Binding a DUF4345 Domain-Containing Protein

The target is a DUF4345 domain-containing protein, or possibly one domain of it. Its binding site is a largely nonpolar surface of helices and adjoining loops, dotted with arginines.

Target sequence: MNPLATLGRTVGYVCMAIGGLQLIGGTRVEPGMDGGDPTVDSHVRFMGSVFIAYGLAWVSVGSAPQPDVTRMRLLAGLMAAGGVGRLITRATLGRPHRFHDVLLATELTAPLVVEVVARRQP

The starting design is a 94-residue minibinder with three helices: DEEEEEEEFDEDGYIFLYLVYYIVLRAAAEFGDPDDEDDVIAAEAAYDVAKAWYKLAKNDDDDDDDDEAVDDVFEAFVAVVAQVLKAAEEDEDA

Co-folded model of the target and the binder:
Amino acid sequence: MNPLATLGRTVGYVCMAIGGLQLIGGTRVEPGMDGGDPTVDSHVRFMGSVFIAYGLAWVSVGSAPQPDVTRMRLLAGLMAAGGVGRLITRATLGRPHRFHDVLLATELTAPLVVEVVARRQP
Amino acid sequence: DEEEEEEEFDEDGYIFLYLVYYIVLRAAAEFGDPDDEDDVIAAEAAYDVAKAWYKLAKNDDDDDDDDEAVDDVFEAFVAVVAQVLKAAEEDEDA
């Protein structure tokens, strides 16, 4: 079994599941929101579809005959950039729902996880 | 995934989670390997994460009791990461 393929498929399927939920449910499926502003709801649904595509990219990289470490590093870097965005919110507007701390931790550590797994792909 | 009698969601919850389940199954069928047990485990984990996420969203965070729902989702993420990292360390030391 190829650990890099497992990582890419697992992260990819998780992202697609979450993105699909966001696309279908909008702000109704966002922890800490109570129906939300229609503008925010519209944005959440669009970003859900983008997250599905992002998940497909992880799956595609992991499912390639030779998983592309450079592309997986890029995908993990984009996840960490999202975590930086959460930090900006915390610094400028205050702390969102506590669940976003879980997302932040996961997103900022994603590049490290990729690097540890990639070492098995000399 | 529980038997249909065990999990109880509102009407919207059943629809949302069914569609998420379908999305994950189609992705696994198109890009995965149905003979690879790790791929099946990954698809199941993705659905479980979406289910936990939906439950958290429906609990309305009005007090500290919802911290356990957040912890459950966090533990699911950590367990997936730890399993992948442990497998990588045990198989290779390069």

All structures and effects on binding here come from computer prediction, not measurement. Each mutant is made from, and compared with, the working design, meaning the best one so far. Residues belong to the binder unless labelled as the target's.

1. V20L+A46V+D61W would impair predicted recognition of the target. True? True, and severely. V20 lies against target A17 and L21, and A46 against target Y13 and V14, while loop residue D61 has no regular partner. The mutant cannot be placed reliably. Larger side chains may crowd the close fit at 20 and 46, but no substitution can be singled out.

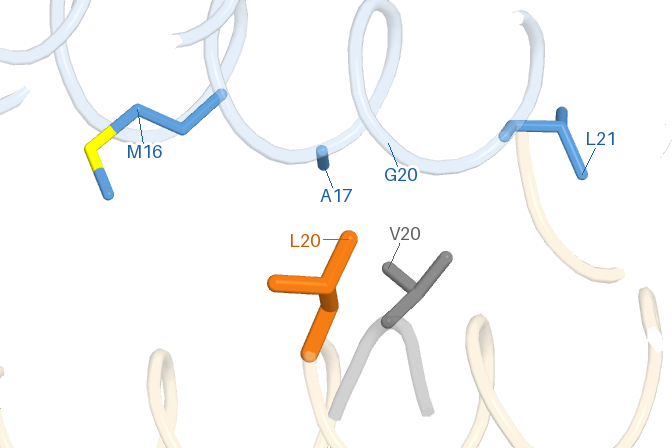
V20L near target M16, A17, G20 and L21, with the old side chain gray, the new one orange and target residues blue. These views use one predicted model apiece and draw its polar contacts as dashes; a bond that most other predictions lack is treated as absent in the text.

2. True or false: relative to the working design, D33L would favor predicted binding. False; it would disfavor it. Loop residue D33 only grazes target R9, and the leucine mutant has no dependable placement. A negative charge near that arginine may help even without close contact.

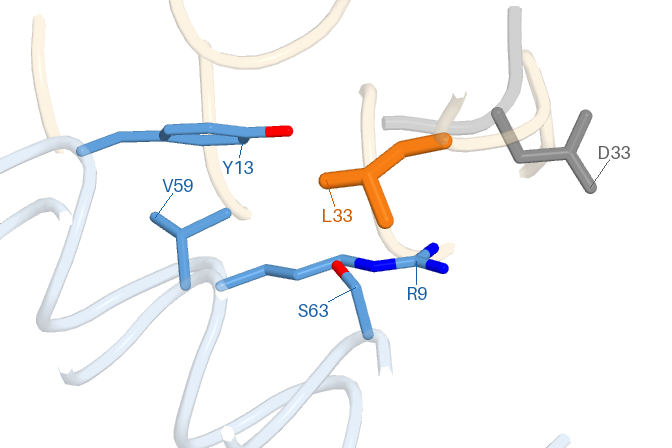
D33L laid onto the earlier design's pose, with target R9, Y13, V59 and S63.

3. True or false: D91E would cost the binder some predicted binding. False; binding stays about the same. D91, late in helix 3, has no lasting contact, whereas the longer glutamate reaches target P3. Meanwhile D36 trades its salt bridge with target R9 for contact with target M1, perhaps offsetting any gain. The substitution is not kept.

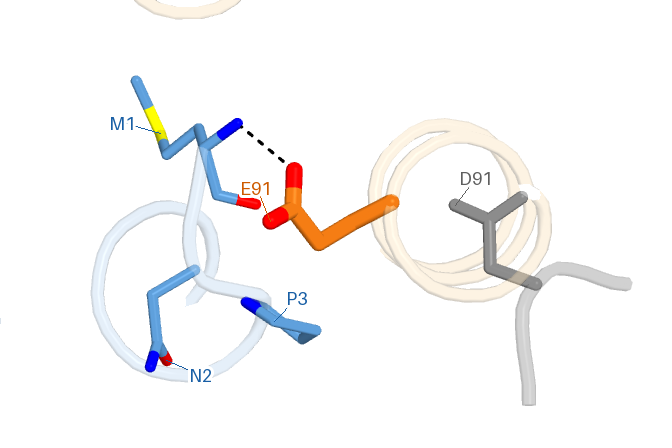
D91E with target M1, N2 and P3, the old binder laid onto the new pose.

4. A42Y+V49L+L56W would impair modelled recognition. True? True, greatly. Along helix 2, A42 meets target T10 and Y13, V49 meets target I18, and L56 meets target P31, H97 and F99. The mutant's position is uncertain. Every replacement is bulkier, so together they may hold the helix away from the surface.

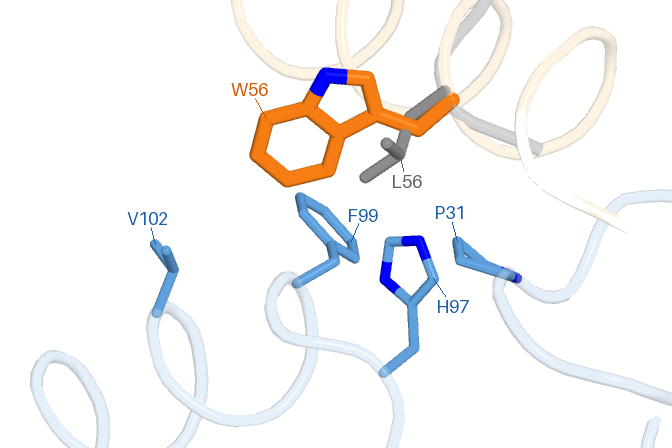
L56W with target P31, H97, F99 and V102.

5. True or false: A87V+D91A would favor computed binding. True. In helix 3, A87 merely brushes target R120, but valine rests on target T6. A91 reaches target P3, and neighboring A88 gains target V117. Nonpolar side chains may seat this helix end better, although glutamate also reached target P3 without benefit, and neither substitution is tested alone. This becomes the working design.

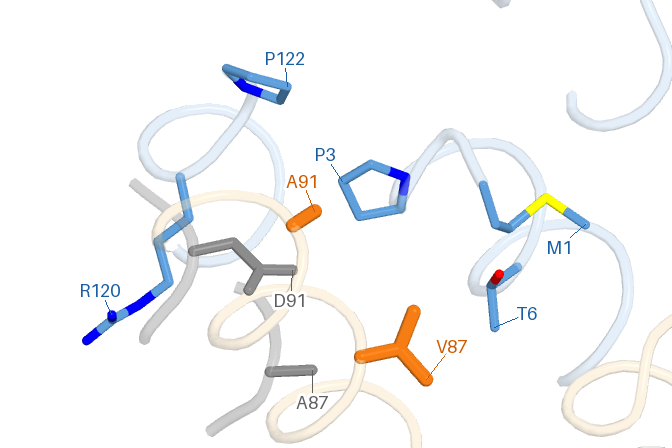
A87V+D91A with target M1, P3, T6, R120 and P122.

6. True or false: K58Q would cost some predicted binding. False; it gains binding. Neither side chain at this helix 2 position holds on to the target, so direct contact does not explain the result. Elsewhere, D10 forms a salt bridge with target R28, and removing a positive charge may ease the approach to that arginine. K58Q is carried forward.

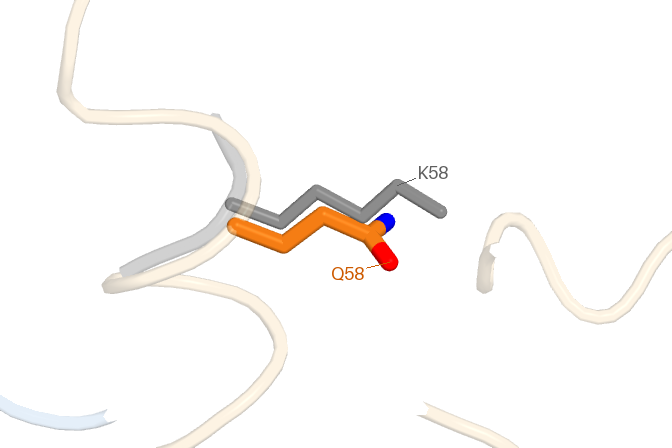
K58Q, with no target residue close enough to be drawn.

7. D38Y+V70F+F74A would impair predicted recognition. True? Not true; recognition would improve. In helix 2, Y38 reaches target M1, where aspartate had no partner. In helix 3, V70 touched target F99, while phenylalanine also covers target R98 and V102. A74 largely gives up the hold of F74 on target V102, and F77 gains target F99. Moving the aromatic ring one turn plausibly suits this patch, but the credit cannot be divided. All three substitutions join the working design.

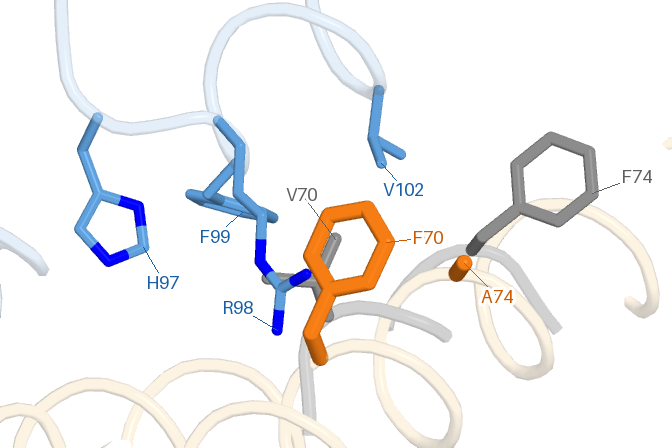
V70F+F74A with target H97, R98, F99 and V102.

8. True or false: L56M+F77L would favor modelled binding. False; it would strongly disfavor it. M56 keeps leucine's partners, target P31, H97 and F99. In helix 3, however, F77 spans target I18, F99, V102, L103 and T106, while leucine only skims target V102 and T106. V80 and L85 lose contacts too. An underfilled hydrophobic pocket at 77 is the likelier cause, though it is not isolated.

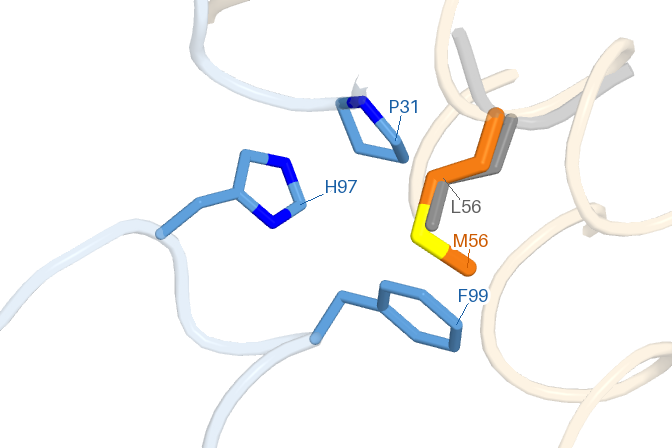
L56M with target P31, H97 and F99.

9. True or false: F16I+V80A would cost some computed binding. False; binding is roughly retained. In helix 1, F16 covers target I24, G25, R28 and V29, of which isoleucine keeps only I24. In helix 3, V80 rests on target V14, whereas alanine just brushes target T10. The lost packing seems dispensable, but with no gain, the working design stays.

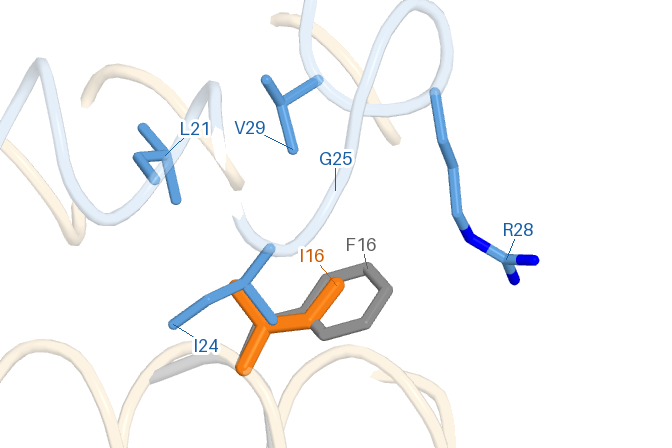
F16I with target L21, I24, G25, R28 and V29.

10. A29E+D33L+F77M would impair predicted recognition. True? True, severely. Position 29 in helix 1 has no steady partner either way. L33 moves from aspartate's place near target R9 to target Y13 and V59. M77 keeps only target F99 from the phenylalanine's pocket, and D10 loses its salt bridge with target R28. Both the missing acid and the missing ring are plausible causes.

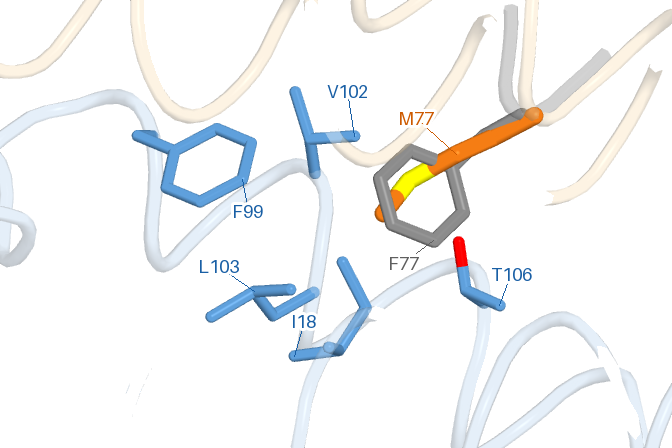
F77M with target I18, F99, V102, L103 and T106.

11. True or false: A28W+V84W would favor predicted binding. False; it would disfavor it heavily. W28 in helix 1 meets target Y13, as alanine did. W84 in helix 3 keeps valine's partners, target L7 and T10, and adds target V11, T106, T109, A110 and V113. Yet F31 loses target L56, L85 loses target V116, and V87 loses target M1. The large rings may gain local contact by displacing the rest of the binder.

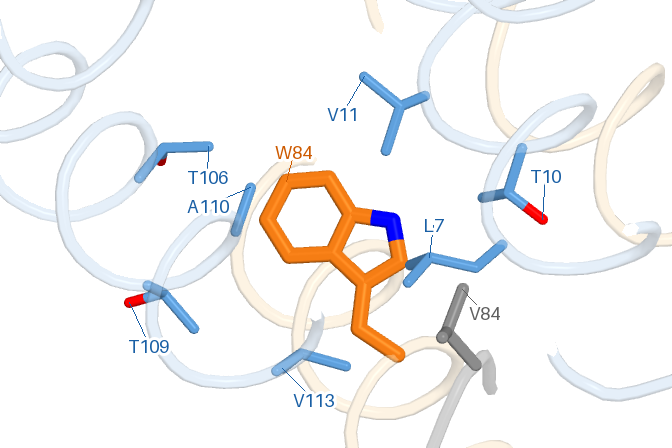
V84W with target L7, T10, V11, T106, T109, A110 and V113.

12. True or false: D33L would cost the present working design some modelled binding. True, a great deal is lost. Leucine lies against target R9, which aspartate only grazed, but cannot complement its charge. Farther away, D10 and D12 both lose their salt bridges with target R28. This lone substitution suggests that the loop's acid helps position the whole binder.

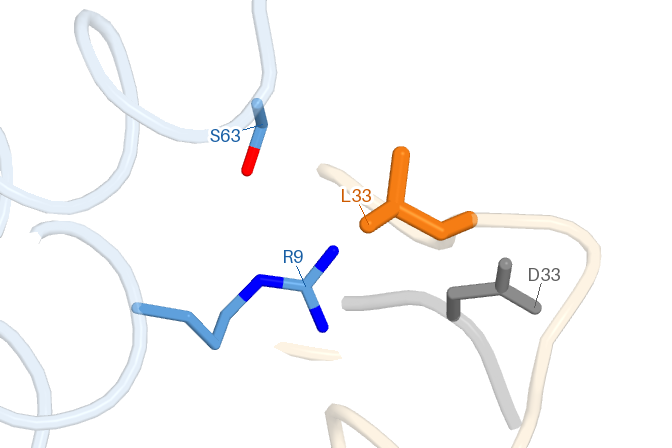
D33L with target R9 and S63.

13. D33L+V80A+Q83H would impair computed recognition. True? True, greatly. L33 now meets target Y13, A80 loosens valine's contact with target V14, and H83 in helix 3 reaches target T6 where glutamine had no partner. The salt bridges to target R28 disappear again. D33L could account for the loss, since it is harmful alone and V80A was tolerated alongside F16I.

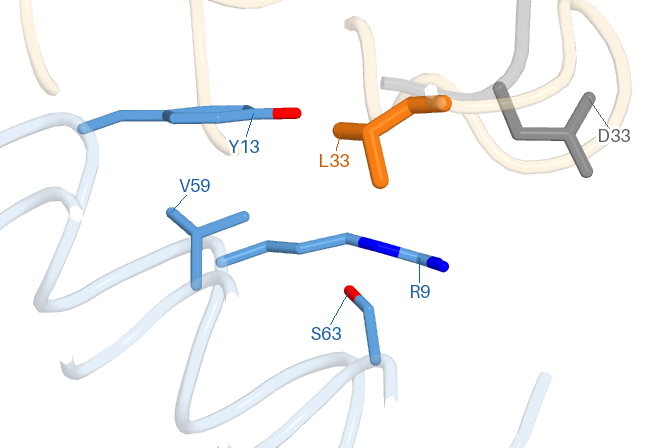
D33L with target R9, Y13, V59 and S63, the old binder laid onto the new pose.

14. True or false: A27G+A57S would favor predicted binding. False; it would sharply disfavor it. A27 sits against target Y13 and M16, which glycine hardly reaches. S57 keeps alanine's contacts with target V29 and P31 and adds target E30, but D10, D12 and F16 each lose an interaction with target R28. Glycine may loosen helix 1, and serine's hydroxyl may suit its largely nonpolar surroundings poorly; their effects cannot be separated.

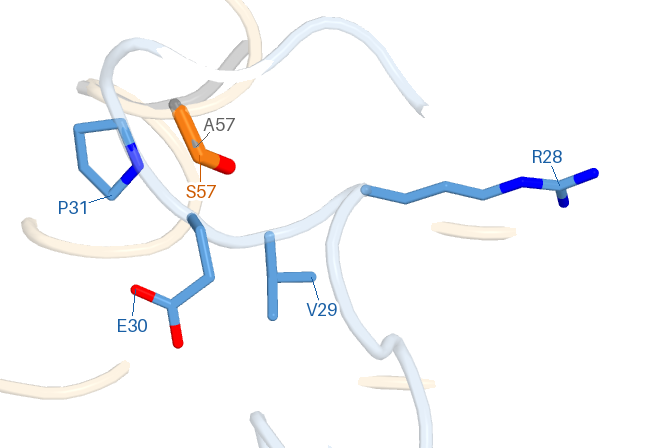
A57S with target R28, V29, E30 and P31.

15. True or false: F16I would cost some predicted binding. False; binding is about unchanged. Isoleucine again keeps target I24 and gives up target G25, R28 and V29, while W53 loses target P31. The aromatic ring appears unnecessary here, and comparison with mutant 9 suggests that V80A matters little as well. The working design keeps F16.

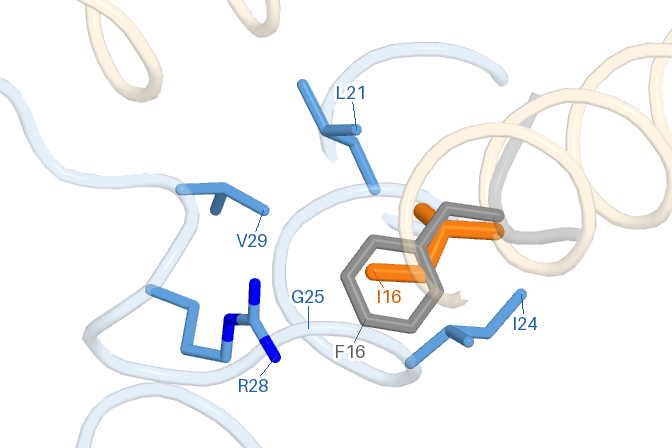
F16I with target L21, I24, G25, R28 and V29.

16. I23T+D67K+F77W would impair modelled recognition. True? True, severely. T23 loses isoleucine's contact with target M16. K67 replaces a salt bridge to target R98 with a like charge that scarcely touches it. W77 keeps target T106 and hydrogen-bonds to target T109, but leaves the rest of the phenylalanine's pocket, perhaps because it is too large. Any of these could contribute.

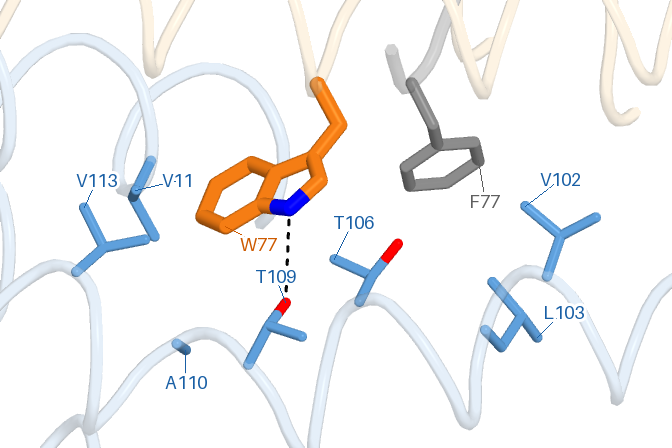
F77W with target V11, V102, L103, T106, T109, A110 and V113.

The best design overall is mutant 7, which carries D38Y+K58Q+V70F+F74A+A87V+D91A. Its interface is modelled with confidence, and it is predicted to bind far better than the starting design.

Final sequence: DEEEEEEEFDEDGYIFLYLVYYIVLRAAAEFGDPDDEYDVIAAEAAYDVAKAWYKLAQNDDDDDDDDEAFDDVAEAFVAVVAQVLKVAEEAEDA

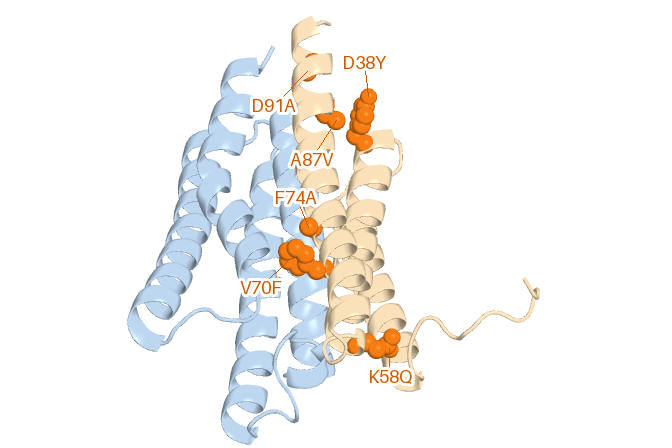
The final complex, with the target pale blue, the binder pale orange and side chains that differ from the start as orange spheres.

The predictions favor a closely fitted hydrophobic center, with aromatic side chains around target F99. W53, never substituted, lies there alongside F77 and F70, the last accompanied by alanine at 74. Every mutant replacing F77 fares much worse, though each also carries other substitutions. Along the target's first helix, the predictions favor small nonpolar residues at 20, 27, 28, 42, 46, 49 and 84, again judging from combined changes. Y38, V87 and A91 cover the target's N-terminal end, while 16 accepts isoleucine and 80 appears to accept alanine.

Around this center, the predictions favor acids facing the target's arginines: D10 and D12 at target R28, D33 and D39 near target R9, D67 at target R98, and E89 and E92 at target R120. Of these, only D33 is tested alone. Glutamine is preferred to lysine at 58. The changes to avoid are leucine at 33 and, less certainly, added bulk where helices already fit closely, glycine at 27 with serine at 57, and a positive charge facing target R98.